Mutating a minibinder against an archease domain

The starting design is an 89-residue helical minibinder, modelled against an archease domain-containing protein from an unclassified Candidatus Omnitrophota bacterium. All structures and effects described here come from computation, not experiment.

Target sequence: MKRYEQFSHTADIGVRVFGRTLEELFENAAFAMFDIIADLDGLKGDITRDFELTAPNYEELLISWLDELLYNFYTKGIIFYKFEVTLVSADLINAKAFGRAVSDNRNRLKTEIKAATYYNLKIIKKDDYYEVDIIFDV

Starting design: DIALYWEFKRQLSLELIPEFRKRLEKGEELSSKEVEEIIKEKMKEVLKEYFGMTLEEFLESIKEDPRLYENIIQRGMQVYRSVKALLNQ

Co-folded model of the target and the binder:
């Protein structure tokens, strides 16, 4: 199954993200966001970060997840390229992300994402997978 | 500076939690407009105390993208909803 598709949304960028589980959906959402931010091909690194986040529902949890990754990108200088989401519940995510320092990889940077937005944000369950459209403010 | 913006959003979120908890524990029902006003007042406080800036200086620094301000307000609204949900358990 494809991880995500990109689409245009006015001056912003949209992605349609897919996952067989909510955990996979959240992994693929993070991957889609960073695949827009930077060229991830062949990127390896030695930085790991663990995440435990809470929110009142799945959609707000997704935004909190993506925001925390953006926080680390902008304030700690980490390009994340791989994600392991071990649990998604109605109000909790546990995850690990793998990254590399931006400092020697600035030539990989593509598009600045300023935020993941709440615009029409809804996780939809299909028969055997989940999908969500996410609009990024760029 | 985008790093300043993200550091500010983090600190604002941390300072909004006790503010919203205090009001909700007193039984206040807050409209979205009232929540937004609380967020704006806390922005001034956090900017002054932690960043040595006025609100006017900060808004000037992000004026080229008006959606950055809106994103801050939405984050504050999210904090309000999270505190409210926690207290209603």
């Amino acid at each position: 199954m494809k991880r995500y598709e990109q689409f245009s949304h006015t001056a912003d960028i949209g992605v349609r993200v897919f996952g067989r589980t909510l955990e996979e959906l959240f992994e693929n959402a993070a991957f889609a966001m960073f695949d827009i931010i930077a060229d991830l091909d062949g990127l390896k690194g030695d930085i790991t970060r663990d995440f435990e986040l809470t929110a009142p529902n799945y959609e707000e949890l997704l935004i909190s997840w993506l925001d925390e990754l953006l926080y680390n990108f902008y304030t700690k200088g980490i390009i994340f390229y791989k994600f392991e989401v071990t649990l998604v519940s109605a109000d909790l995510i546990n995850a690990k992300a793998f990254g590399r320092a931006v400092s020697d990889n600035r030539n990989r940077l593509k598009t600045e994402i300023k935020a993941a937005t709440y615009y029409n944000l809804k996780i939809i369950k299909k028969d055997d997978y989940y999908e969500v459209d996410i609009i990024f403010d760029v | 500076d985008i790093a300043l913006y993200w550091e500010f959003k983090r600190q604002l979120s941390l300072e909004l939690i006790p503010e919203f908890r205090k009001r909700l524990e007193k039984g206040e029902e807050l409209s979205s407009k009232e929540v937004e006003e609380i967020i704006k007042e806390k922005m001034k406080e956090v900017l002054k105390e932690y960043f040595g800036m006025t609100l006017e200086e900060f808004l000037e620094s992000i004026k080229e993208d008006p959606r950055l301000y809106e994103n801050i307000i939405q984050r504050g609204m999210q904090v309000y909803r999270s505190v409210k949900a926690l207290l209603n358990q």

The binder's helix 1 sets I2, W6, E7 and R10 against a helical stretch of the target, from D67 to T75. Binder D65 and L68 meet target K114, while R67 and N71 of helix 4 reach target D137. Further along helix 4, Q78 and R81 engage target E60. Each trial makes one mutation in the parent sequence, the best design so far.

Trial 1. R10->V replaces a helix 1 arginine that forms a salt bridge with target E68 and lies against target Y71. The mutation is predicted to render the binder far less potent than the parent sequence. No reliable binding pose emerges. Valine is short and uncharged, so it probably fills neither of the arginine's roles.

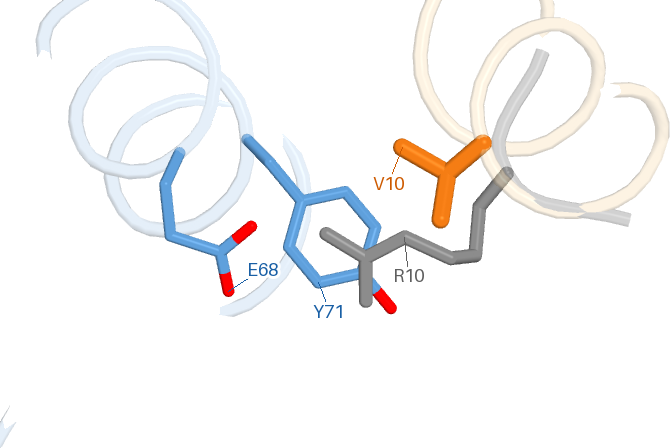
R10->V near target E68 and Y71, with the old side chain in gray, the new one in orange and target residues in blue. In every panel, a dashed line is a polar contact in that particular model; the description keeps to bonds found in a majority of the models.

Trial 2. R10->I puts a slightly larger branched hydrocarbon in place of the same arginine, beside target E68 and Y71. The variant is expected to show much weaker binding than the parent sequence. Its placement is again uncertain, suggesting that an extra carbon cannot make up for the missing charge and reach.

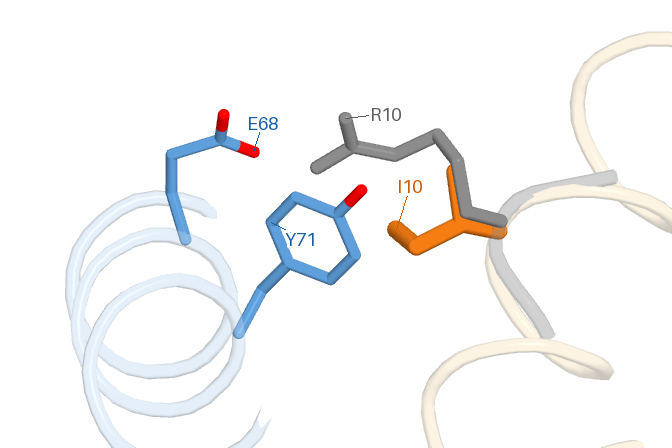
R10->I with target E68 and Y71.

Trial 3. L68->A trims a helix 4 leucine that rests on target K114. The computed verdict is detrimental. Alanine keeps no consistent contact, although binder I2 picks up target E112 and binder Q89 hydrogen-bonds to target D91. The leucine probably helps by covering the hydrocarbon part of the lysine.

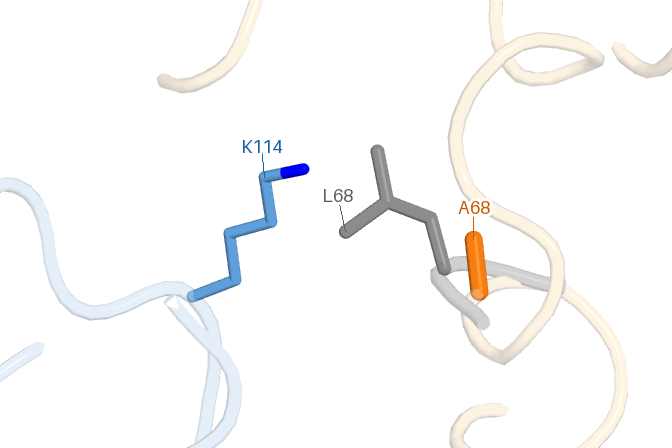
L68->A with target K114.

Trial 4. I2->E introduces an acid at the start of helix 1, where isoleucine leans on target Y74. If tested, it should come out far behind the parent sequence. The model finds no dependable pose. A carboxylate is a poor partner for an aromatic face, and nearby target E112 may repel it.

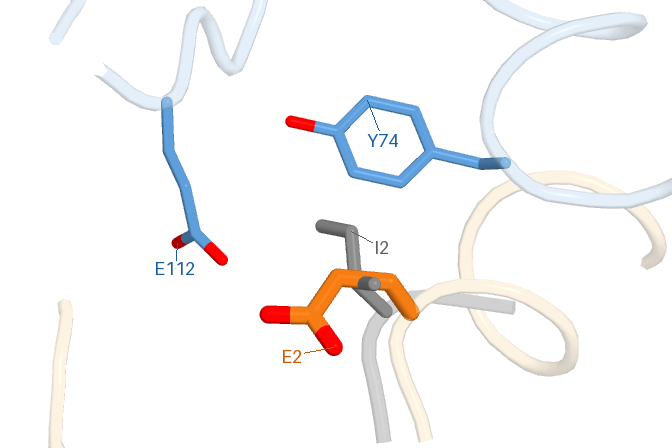
I2->E with target Y74 and E112.

Trial 5. I2->V shortens the same side chain on target Y74 by one carbon. As modelled, this leaves the binder less potent than the parent sequence. Valine still touches Y74, but presumably covers less of the ring.

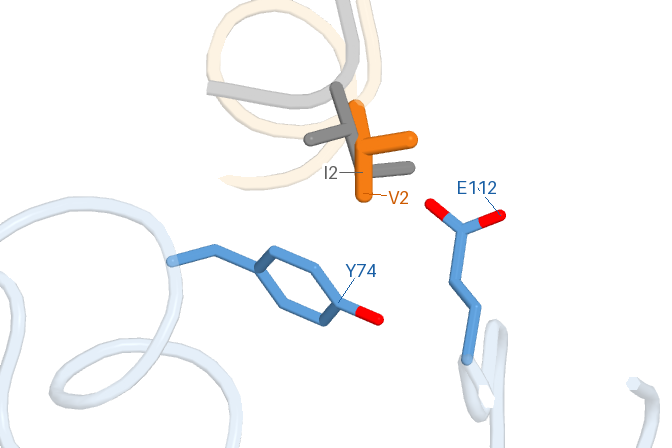
I2->V with target Y74 and E112.

Trial 6. R81->N replaces the helix 4 arginine that pairs with target E60. The variant is expected to show weaker binding than the parent sequence. Asparagine makes no lasting contact with the target, probably because it is too short and has no charge to attract the glutamate.

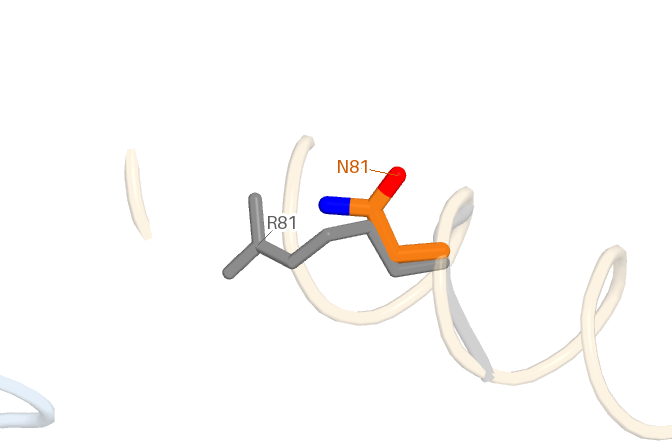
R81->N, with the old binder laid onto the new pose and no target residue near enough to draw.

Trial 7. R10->Q offers a neutral, polar side chain where arginine meets target E68 and Y71. The prediction is unfavorable, though less so than for valine or isoleucine. Glutamine keeps the Y71 contact but loses the salt bridge. A flexible chain thus seems to do part of the job, with the positive charge likely supplying the rest.

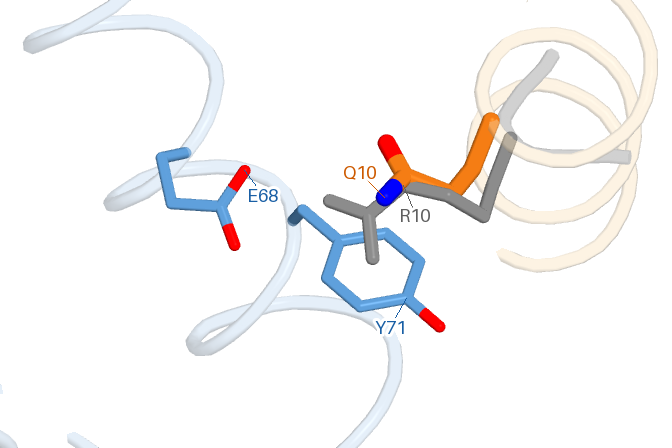
R10->Q with target E68 and Y71.

Trial 8. E7->M swaps a helix 1 glutamate that sits against target T75 for an uncharged residue of similar length. In a test, it should come out about level with the parent sequence, which is retained. Methionine touches T75 too, so this contact does not appear to depend on charge.

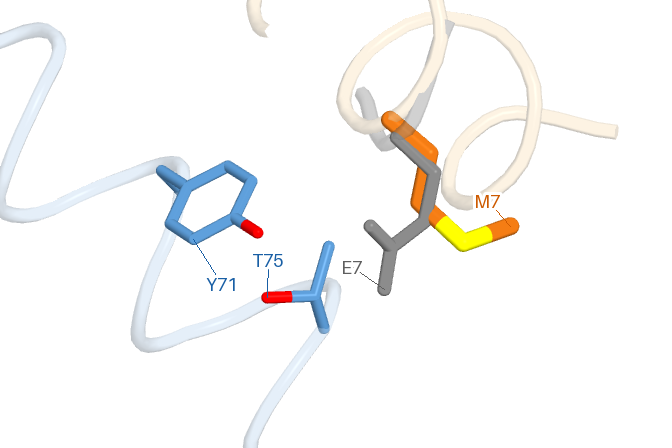
E7->M with target Y71 and T75.

Trial 9. R10->F places an aromatic ring where arginine engages target E68 and Y71. The mutation is predicted to make the binder far less potent than the parent sequence. No convincing pose is found. Phenylalanine could in principle stack on a tyrosine, but it cannot pair with E68, and its rigid ring may fit poorly.

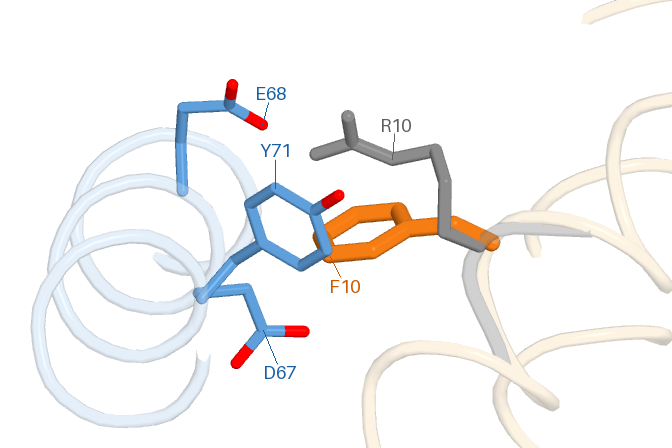
R10->F laid onto the earlier design's pose, with target D67, E68 and Y71.

Trial 10. D65->Y changes a loop aspartate that touches target K114 and forms a salt bridge with it, while sitting near the like charge of target D137. The variant is predicted to show weaker binding than the parent sequence. Tyrosine still lies against K114, but both charge interactions disappear. The lost attraction apparently outweighs the relieved repulsion.

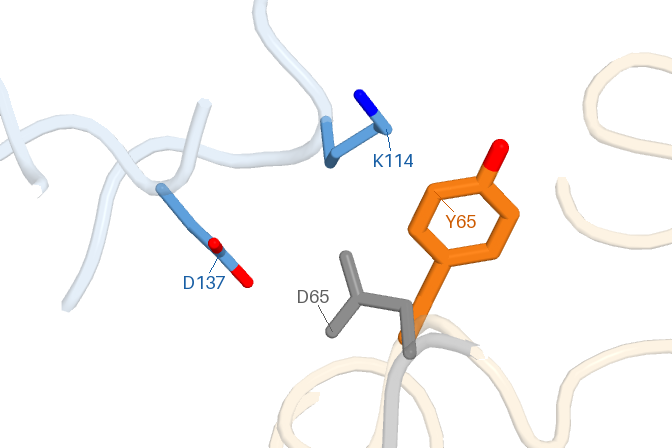
D65->Y with target K114 and D137.

Trial 11. I2->N puts a small amide in place of the isoleucine on target Y74. The modelled effect is detrimental. Asparagine keeps the Y74 contact and adds a hydrogen bond to target E112. That bond probably fails to repay the loss of nonpolar surface, a reminder that more contacts need not mean a better interface.

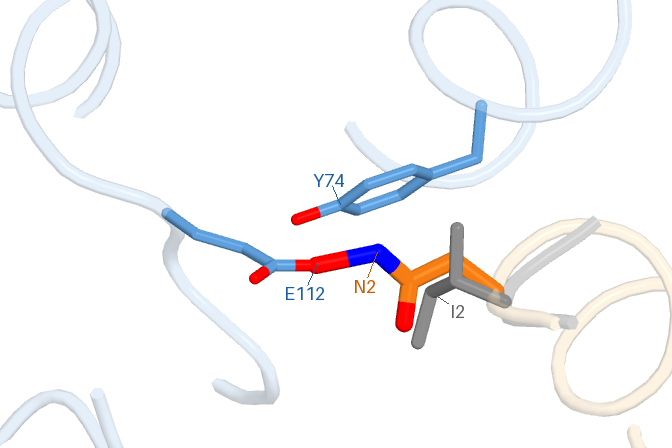
I2->N with target Y74 and E112.

Trial 12. I2->M gives the position on target Y74 a longer, unbranched nonpolar side chain. If tested, it should come out far ahead of the parent sequence, and it is carried forward. Methionine spans both Y74 and target K114. Binder W6 also gains contact with target A115, and binder N71 hydrogen-bonds to the backbone of target A116. The added reach may settle the binder more closely against this strand.

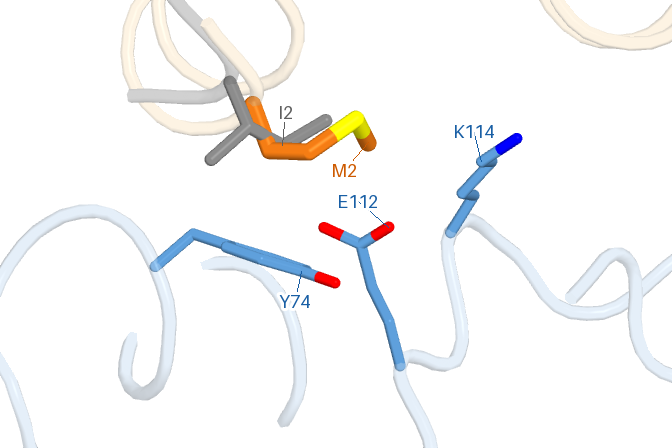
I2->M with target Y74, E112 and K114.

Trial 13. R75->Y replaces a helix 4 arginine that, in the new parent sequence, hydrogen-bonds to target S64. This is predicted to lower the binder's potency. Tyrosine only grazes target D67. Binder D65 gains packing against target K114, but binder W6 and N71 lose their links to the K114–A116 strand. The ring may shift the binder off its seat, besides giving up the S64 bond.

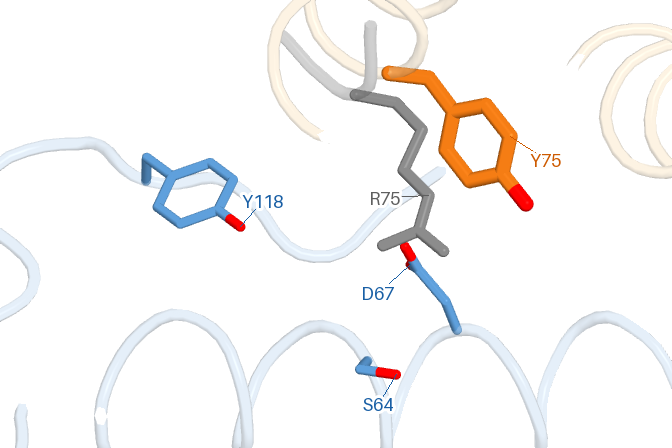
R75->Y with target S64, D67 and Y118.

Trial 14. W6->M replaces a helix 1 tryptophan that touches target D67, L70, Y71, Y74 and A115 and hydrogen-bonds to the K114 backbone. The variant is expected to show weaker binding than the parent sequence. Methionine keeps only L70, Y71 and Y74, and binder N71 loses its bond to target A116. Binder E7 now touches target Y71 and binder K9 pairs with target D67, but these gains seem not to offset the lost ring and backbone bonds.

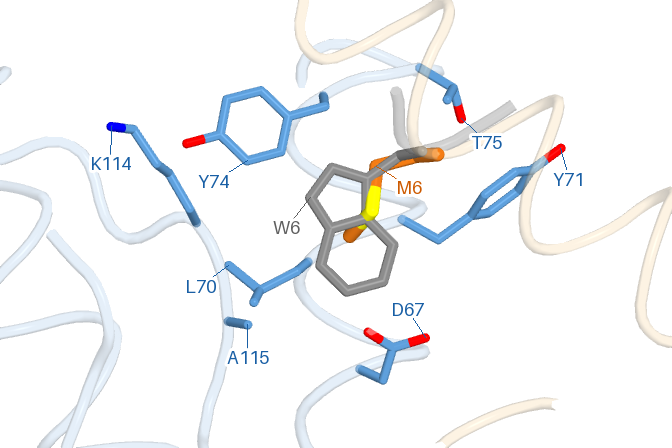
W6->M with target D67, L70, Y71, Y74, T75, K114 and A115.

Trial 15. W6->Y puts a smaller ring bearing a hydroxyl into the same site, among target L70, Y71, Y74 and the K114 backbone. The computed verdict is beneficial, and this variant becomes the parent sequence. Tyrosine gives up D67 and A115 but keeps the other contacts, including the backbone hydrogen bond. Binder K9 pairs with target D67, and binder Q78 and R81 reach target P56. The K9 bridge also forms with methionine, so the advantage probably comes from making room for it while keeping a ring and a hydrogen-bond donor.

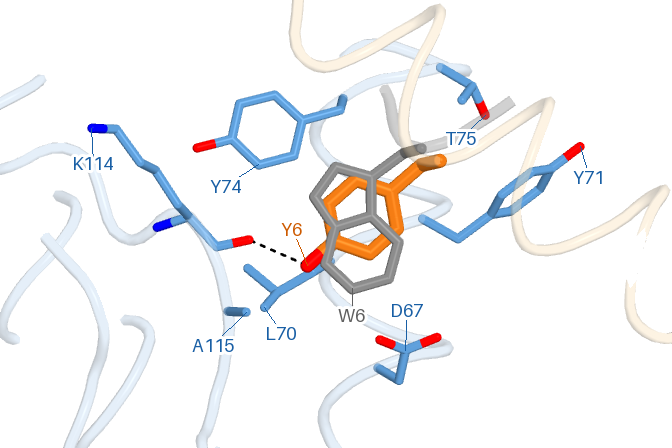
W6->Y with target D67, L70, Y71, Y74, T75, K114 and A115.

Trial 16. R67->Q neutralizes a helix 4 arginine that forms salt bridges with target D12 and D137 and rests against the latter. If tested, it should finish roughly level with the parent sequence, so the arginine stays. Glutamine hydrogen-bonds to both aspartates and still lies against D137, which may explain why the charge is not missed.

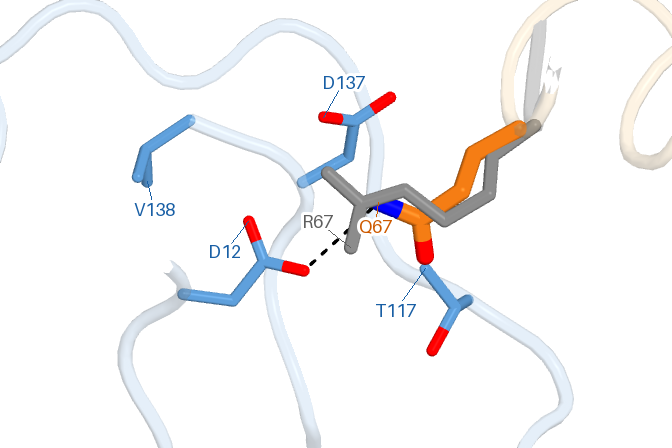
R67->Q with target D12, T117, D137 and V138.

The best design overall carries I2->M and W6->Y. It is predicted to bind far better than the starting design, with a confidently modelled interface.

Final design: DMALYYEFKRQLSLELIPEFRKRLEKGEELSSKEVEEIIKEKMKEVLKEYFGMTLEEFLESIKEDPRLYENIIQRGMQVYRSVKALLNQ

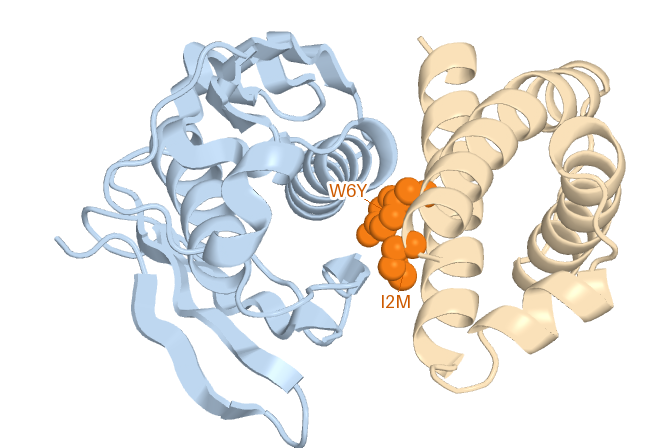
The final complex, with the target in pale blue, the binder in pale orange and the side chains that differ from the start as orange spheres.

Against this target, the predictions favor a binder whose helix 1 covers target L70, Y71 and Y74 and reaches across to K114. Binder position 2 does best with the long, flexible, nonpolar methionine, while shorter, polar and especially acidic residues fare worse. Position 6 favors an aromatic ring that can hydrogen-bond to the K114 backbone, with tyrosine ahead of tryptophan.

Around that patch, the predictions favor binder R10 opposite target E68, R81 opposite target E60 and R75 at target S64, with binder D65 and L68 beside target K114. Branched or aromatic hydrocarbons at position 10 are particularly to be avoided, as are short residues at 68 and 81 and tyrosine at 65 and 75. There is more freedom at binder position 7, which accepts glutamate or methionine, and at 67, where glutamine's hydrogen bonds are predicted to serve about as well as arginine's salt bridges.